# Reshaping a minibinder against a clostridial RNA 2',3'-cyclic phosphodiesterase

The target phosphodiesterase: MRLFVAVLLSEPMRQALLDTMAQMRAQGARGNFTRKENLHVTLAFLGETDAQGCVRAKRALDACAASCAPIPLQLGQAGRFGALWWAGLQNSAPLQALAQSAQNALRAEGFVLENRSFVPHITLARQVSAPTPLRLAVPSASCTAGRVSLMRSDRVNGVLRYTEIYAPSLSKAL

The starting 63-residue minibinder: DEDEERASYDEMLRSFYSFLKNNGITHISEEEAERMFDRQFRGYTKEEAEDDFDIFLSMFIVQ

Predicted starting complex, target first:
Amino acid sequence: MRLFVAVLLSEPMRQALLDTMAQMRAQGARGNFTRKENLHVTLAFLGETDAQGCVRAKRALDACAASCAPIPLQLGQAGRFGALWWAGLQNSAPLQALAQSAQNALRAEGFVLENRSFVPHITLARQVSAPTPLRLAVPSASCTAGRVSLMRSDRVNGVLRYTEIYAPSLSKAL
Amino acid sequence: DEDEERASYDEMLRSFYSFLKNNGITHISEEEAERMFDRQFRGYTKEEAEDDFDIFLSMFIVQ
Repeated sequence: MRLFVAVLLSEPMRQALLDTMAQMRAQGARGNFTRKENLHVTLAFLGETDAQGCVRAKRALDACAASCAPIPLQLGQAGRFGALWWAGLQNSAPLQALAQSAQNALRAEGFVLENRSFVPHITLARQVSAPTPLRLAVPSASCTAGRVSLMRSDRVNGVLRYTEIYAPSLSKAL
Repeated sequence: DEDEERASYDEMLRSFYSFLKNNGITHISEEEAERMFDRQFRGYTKEEAEDDFDIFLSMFIVQ
């Protein structure tokens, strides 16, 4: 199984990001746009994982979820890295702490993860080309994230689908 | 089709290394970048690696 750990977005946040992607298309941008249902914030990349690895990943998410309270998510500005375009998150210290907790729990279960600063973002499109520099606005949207998700990369009828296979609630008492 | 898989793999590895350099991550040798990449994508097909490459790259975005 090809696995990663993520925080999923509310419907209003997804709609705000679709509006930003529509701005990209209106300016002549072409590329591989993220499907609405696939929008997410990646916390950790696990890669190819066997059945025992999946059990360890679920255990790690249980530990992370028990130690973290629900967190605020607030959309920030659009950015790019090369031909990859993303939306950022504002006031992201709680999200960064959640990502660190998830990564620590995964390392305790034997996963080898890169030890780098977490920069929270949501991929909008990749392999983007445009006739002129893009000027993008991200509509204001926020929500409270109440779970951490174990995601599986699938192809369903030839279409890339990120499937939530396990999602314990963030249950630390405030 | 190992030869095609290896050629596609090498292309993605070069793309990863270029990504690191272009983001100002200059303290990682080519050898270390290869070990990071190999650790994550071992056993992937070309299509699978292309599907997940942006997720992997997201762990190296620096602000």

The site combines a hydrophobic patch (target Phe4, Phe45 and Tyr162) with polar groups (target Thr42, Glu114 and His121) and positive charges (target Arg2, Arg116, Arg126 and Arg155). The binder lays its third helix across this surface.

All structures and outcomes here are computed predictions, and none comes from an experiment. Each variant is compared with the reference, the best design so far. Residues belong to the binder unless identified as the target's.

## 1. Phe19Met + Ile55Met

What do methionines in helices 1 and 3 do? Together they are predicted to be neutral, so the reference stays. Met19 loses phenylalanine's contact with target Phe81, while Met55 covers the same hydrophobic patch as isoleucine, suggesting some tolerance of shape there.

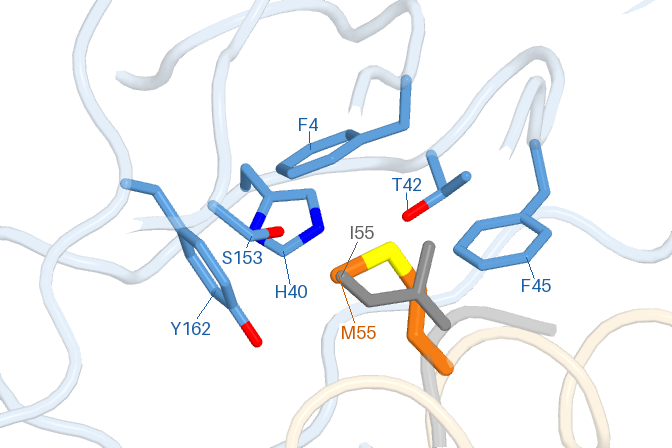
Ile55Met beside target Phe4, Phe45 and Tyr162, with the old side chain gray, the new orange and target residues blue. In every panel, a dashed line is a polar contact in that particular model; the text goes by what most predictions agree on, which may be fewer bonds.

## 2. Asn23Asp + Phe60Tyr

Suppose helix 1 gains a carboxylate and helix 3 a hydroxyl? Predicted binding is stronger, and this variant becomes the reference. Residue 23 leaves target Phe81 for a salt bridge with target Arg116. Tyr60 preserves the ring's packing against target Glu114 and Arg116 and hydrogen-bonds to that glutamate, which loses its bridge to binder Arg39. Either substitution could account for the gain.

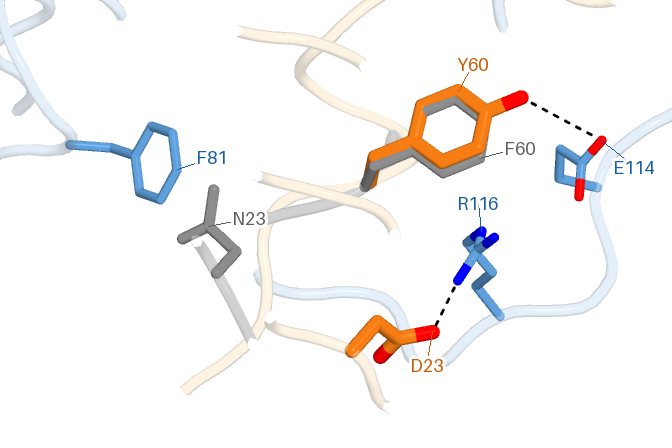
Asn23Asp + Phe60Tyr with target Phe81, Glu114 and Arg116.

## 3. Phe19Arg

How does arginine fare at position 19? It is predicted to stabilize the complex and is kept. Its own contacts do not explain why: it gives up target Phe81 and approaches the like-charged target Arg126.

The benefit may come from rearrangement along helix 1. Asn22 gains a backbone-to-backbone hydrogen bond with target Ala83, while Asp23 settles against target Leu84 and switches its salt bridge from target Arg116 to Arg126.

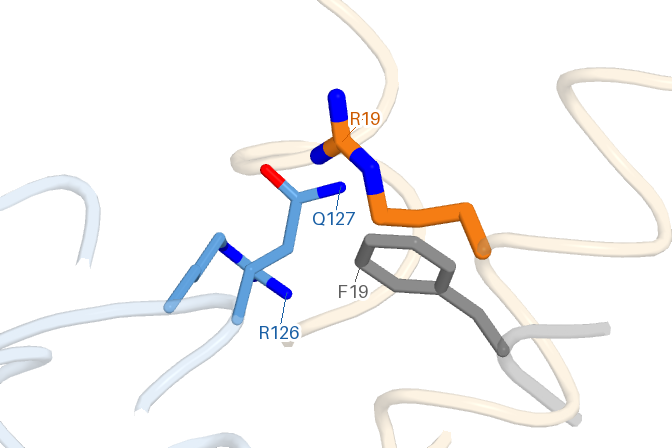
Phe19Arg near target Arg126 and Gln127, with the old binder laid onto the new pose.

## 4. Asn22Tyr + Tyr44Asn + Glu48Ile

What if helix 1, a loop and helix 3 change together? Predicted binding is far weaker, and the variant is dropped without a reliable placement. In the reference, Asn22 bonds to target Ala83, Tyr44 bonds to the backbone of target Glu48, and binder Tyr44 and Glu48 both lean on target Arg2. Disturbing any of these could matter.

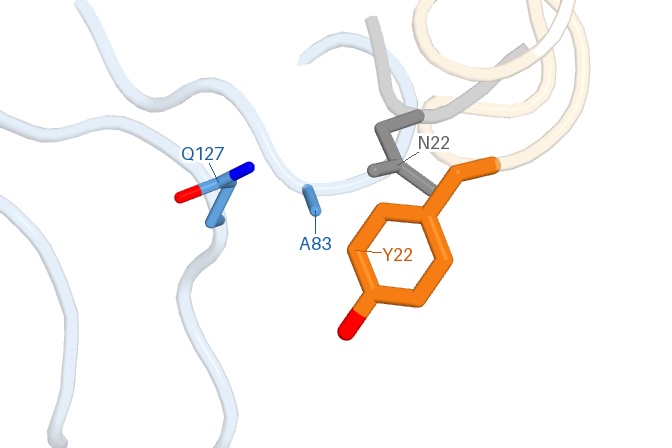
Asn22Tyr with target Ala83 and Gln127.

## 5. Asn22Arg

And arginine alone at position 22? It is predicted to be severely deleterious, so asparagine stays. The bound arrangement is too uncertain to show what becomes of the bond to target Ala83. Another long, positive side chain near binder Arg19 may be hard to accommodate.

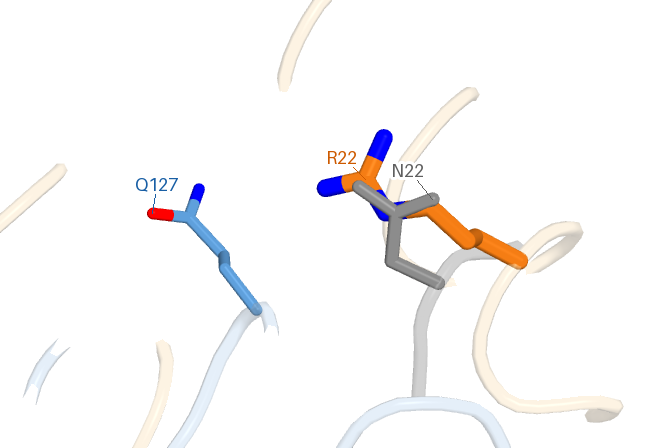
Asn22Arg beside target Gln127.

## 6. Val62Ile

What does one extra carbon do in the binder's tail? It is predicted to destabilize the complex greatly and is rejected. Valine only grazes target Phe81 and Val119, whereas isoleucine rests against target Trp86, Val119 and His121. However, Asp23 loses target Leu84, and Asp54 its backbone hydrogen bond with target Arg126. Fitting the larger group may shift the binder elsewhere.

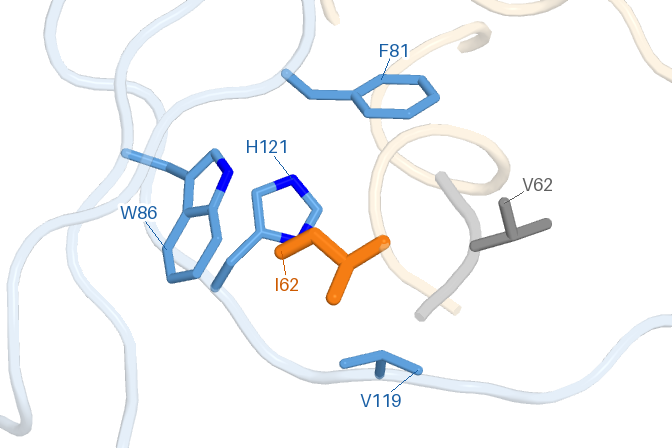
Val62Ile among target Phe81, Trp86, Val119 and His121.

## 7. Asp23Lys + Glu48Trp + Met59Gln

What follows from replacing two acids and a methionine? Predicted binding is much weaker, with no dependable pose, and the reference stands. Lys23 reverses a charge that pairs with target Arg126, Trp48 adds bulk by target Arg2, and Gln59 puts an amide where methionine meets target Thr42, Leu43 and Ala44. Each is a plausible cause.

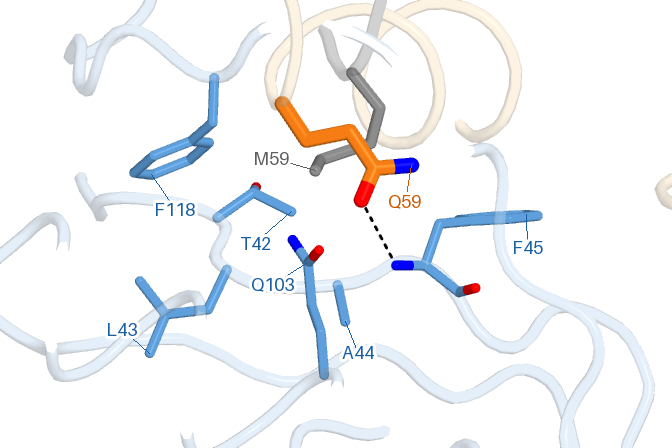
Met59Gln with target Thr42, Leu43, Ala44 and Phe45.

## 8. Ser58Asp

How does aspartate compare with serine in helix 3? It is predicted to be beneficial and joins the reference. Serine scarcely reaches the target, but Asp58 hydrogen-bonds to target Thr42, His121 and Thr123 and forms a salt bridge with target Arg126. A carboxylate seems well matched to these donors, outweighing the bond Asp52 loses to target Ser153.

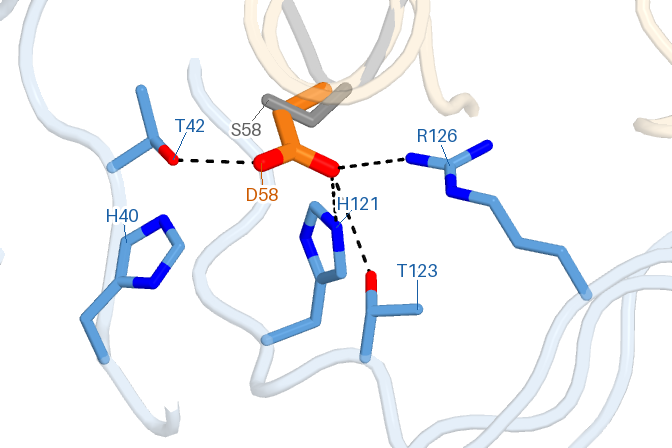
Ser58Asp among target His40, Thr42, His121, Thr123 and Arg126.

## 9. Arg19Gln + Asn22His + Val62Ile

What happens when isoleucine at 62 accompanies changes in helix 1? The combination is predicted to be strongly destabilizing and is discarded. Gln19 trades proximity to target Arg126 for contact with target Phe81, His22 loses the bond to target Ala83, and Ile62 leaves target Phe81. Asp58 also loses its salt bridge. Isoleucine is a suspect from variant 6, though its share here is unknown.

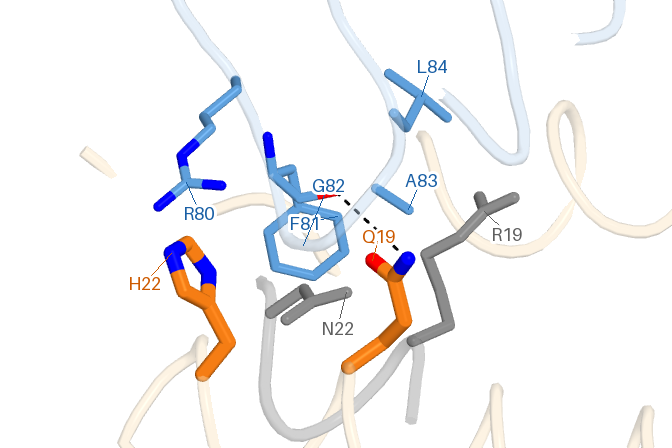
Arg19Gln + Asn22His near target Phe81, Ala83 and Leu84, with the old binder laid onto the new pose.

## 10. His27Asp + Met36Ile + Val62Ala

What about a loop acid, a branched residue in helix 2 and a smaller tail residue? Predicted binding is stronger, and all three carry forward. Asp27 turns histidine's hydrogen bond with target Arg116 into a salt bridge. Residue 36 has no lasting target contact before or after, and Ala62 still meets target Phe81. Nearby, Tyr60 gains a backbone hydrogen bond with target Arg116. Charge pairing is an appealing explanation, but no variant isolates it.

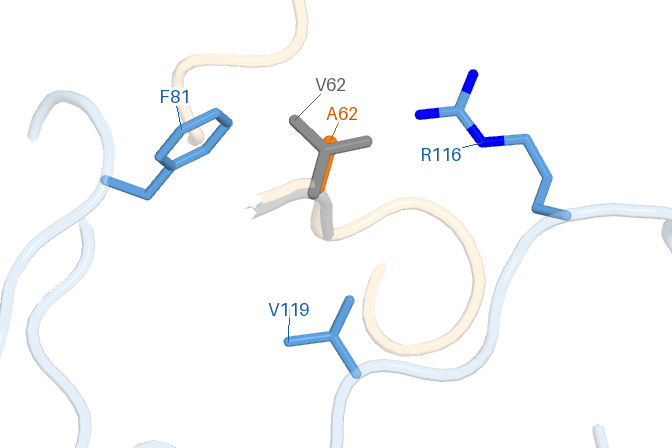
Val62Ala with target Phe81, Arg116 and Val119.

## 11. Met59Phe

How does a ring serve at position 59 in helix 3? It is predicted to be deleterious, so methionine remains. Phenylalanine keeps target Leu43 and Ala44, loses target Thr42 and reaches target Phe45, Gln103, Leu113 and Glu114. Meanwhile, Asp58 loses its hydrogen bonds to target Thr42 and His121. The rigid ring apparently gains packing at its neighbor's expense.

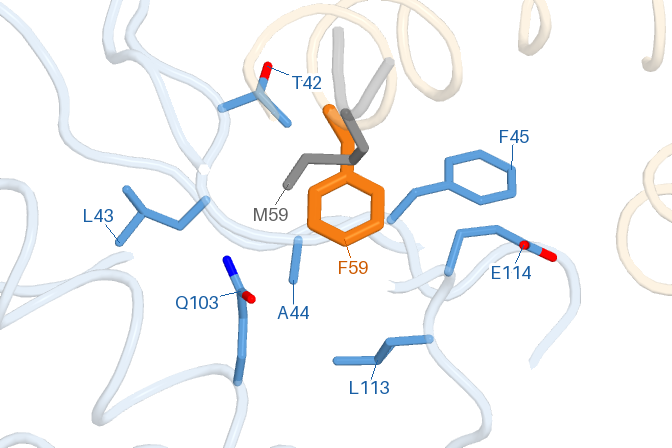
Met59Phe among target Thr42, Leu43, Phe45, Gln103 and Leu113.

## 12. Leu57Glu

What does another acid in helix 3 bring? Predicted binding is weaker, and leucine is retained. Leucine merely brushes target Arg126; glutamate forms a salt bridge with it, but Asp23 loses its own. With Asp54 and Asp58 also close, the acids may be competing for one partner.

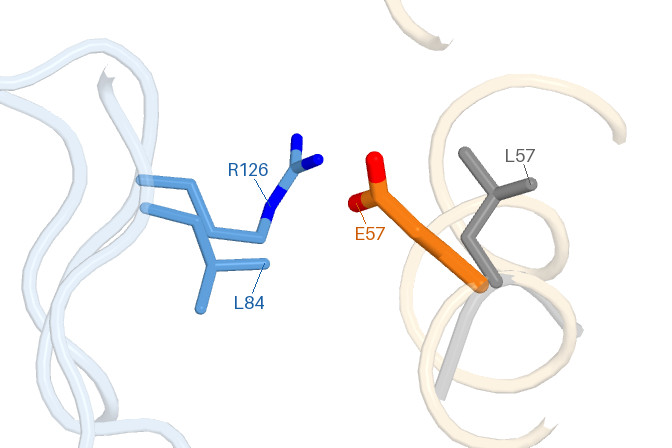
Leu57Glu beside target Leu84 and Arg126.

## 13. Asn22Leu

Does it matter if position 22 becomes hydrophobic? Leucine is predicted to be neutral, leaving the reference unchanged. Like asparagine, it contacts target Gln127 and bonds to target Ala83. That bond uses only backbone atoms, which may explain why the amide is dispensable, although variant 5 shows the tolerance has limits.

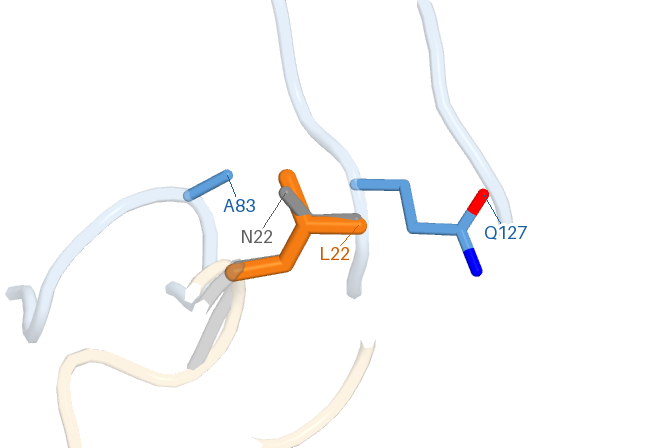
Asn22Leu with target Ala83 and Gln127.

## 14. Gln40Asn

What comes of shortening an amide in helix 2? Predicted binding is about the same, and glutamine stays. Glancing contacts with target Phe45 and Glu114 give way to a hydrogen bond with that glutamate, which perhaps only repays the cost of displacing water.

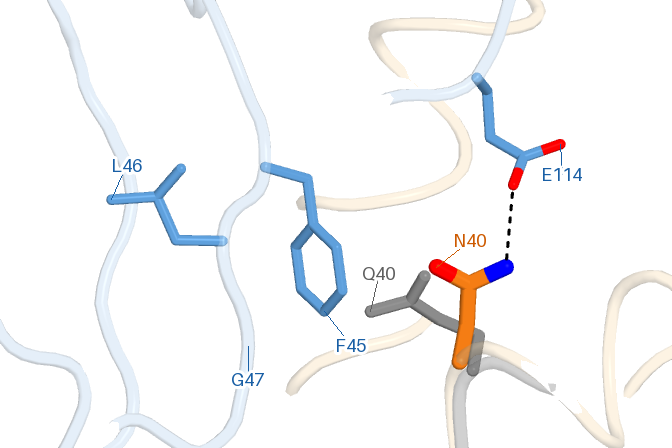
Gln40Asn near target Phe45 and Glu114.

## 15. Glu48Tyr + Asp51Asn + Phe56Met

Suppose helix 3 carries less charge, with methionine at 56? This variant is predicted to be highly deleterious and is set aside, its position on the target unresolved. Asn51 lacks the charge that pairs with target Arg155, Tyr48 replaces an acid beside target Arg2, and Met56 removes a ring lying against target Phe45. Their effects cannot be separated.

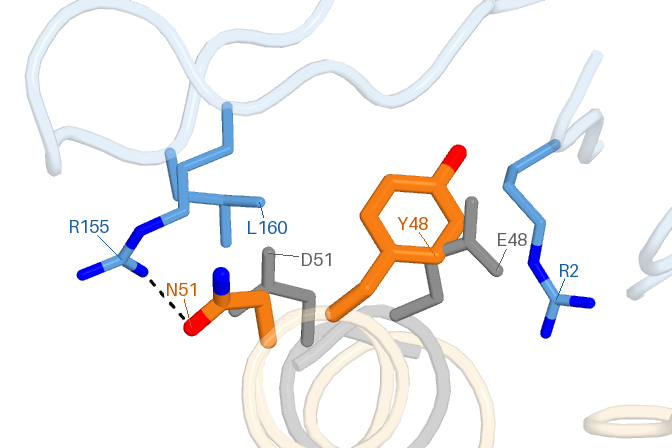
Glu48Tyr + Asp51Asn with target Arg2, Arg155 and Leu160.

## 16. Asp27Tyr + Phe56Trp

How do large aromatics fare in the loop and helix 3? They are predicted to destabilize the complex, and neither is kept. Tyr27 exchanges the salt bridge with target Arg116 for a faint contact, while Trp56 meets target Phe45 and Glu114 as phenylalanine does. The lost charge pair may be responsible, though tryptophan's bulk could contribute.

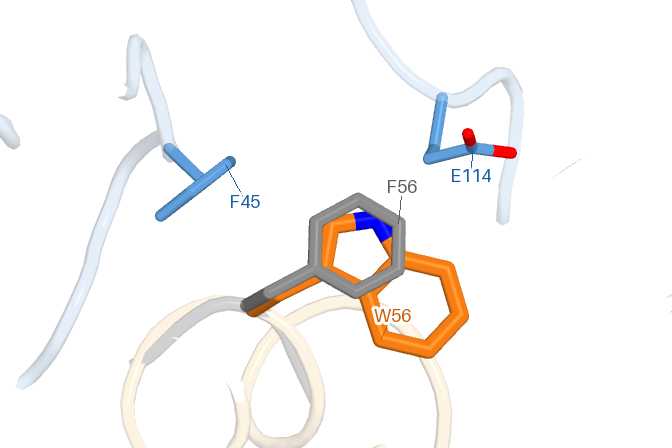
Phe56Trp beside target Phe45 and Glu114.

## 17. Ile28Arg + Glu47Arg + Phe56Tyr

What about arginines in the loop and helix 3, with a hydroxyl at 56? Predicted binding is far weaker, so the reference holds. Arg28 brings positive charge to target Arg116, which isoleucine only skims, and Arg47 faces target Arg155 where glutamate forms a salt bridge. Repulsion plausibly outweighs Tyr56's new hydrogen bond to target Glu114.

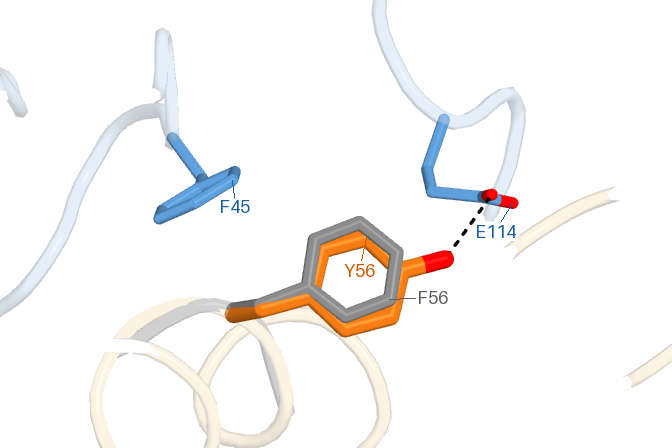
Phe56Tyr beside target Phe45 and Glu114.

## What this target wants from a binder

Variant 10 is the best overall, with predicted binding far stronger than the starting design's. It carries Phe19Arg + Asn23Asp + His27Asp + Met36Ile + Ser58Asp + Phe60Tyr + Val62Ala.

Its sequence: DEDEERASYDEMLRSFYSRLKNDGITDISEEEAERIFDRQFRGYTKEEAEDDFDIFLDMYIAQ

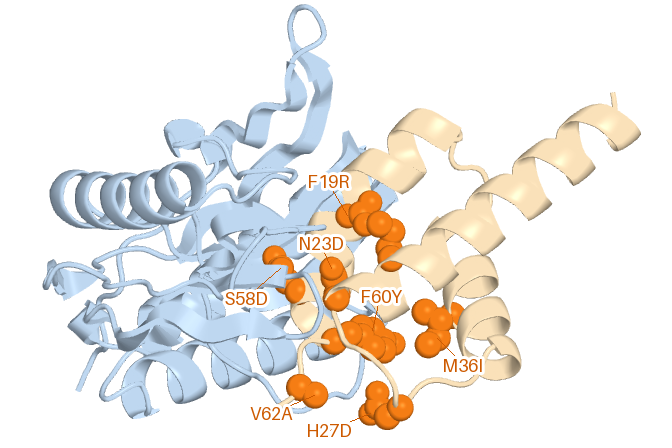
The final complex, with the target pale blue, the binder pale orange and side chains that differ from the start as orange spheres.

The predictions favor acids facing the target's arginines: Asp52 at target Arg2, Glu47 and Asp51 at target Arg155, Asp27 at target Arg116, and Asp23, Asp54 and Asp58 at target Arg126. Asp58, which also engages target Thr42, His121 and Thr123, has the clearest individual support.

Between these charges, the favored design keeps aliphatic Ile55 and aromatic Phe41 and Phe56 around target Phe45, flexible Met59 against target Leu43 and Ala44, and Tyr60 bonded to target Glu114. Arg19 is also favored, apparently indirectly.

The predictions argue against arginine at 22, glutamate at 57, phenylalanine at 59, isoleucine at 62 and, less certainly, positive charge at 23, 28 or 47. Each new contact needs weighing against those it displaces.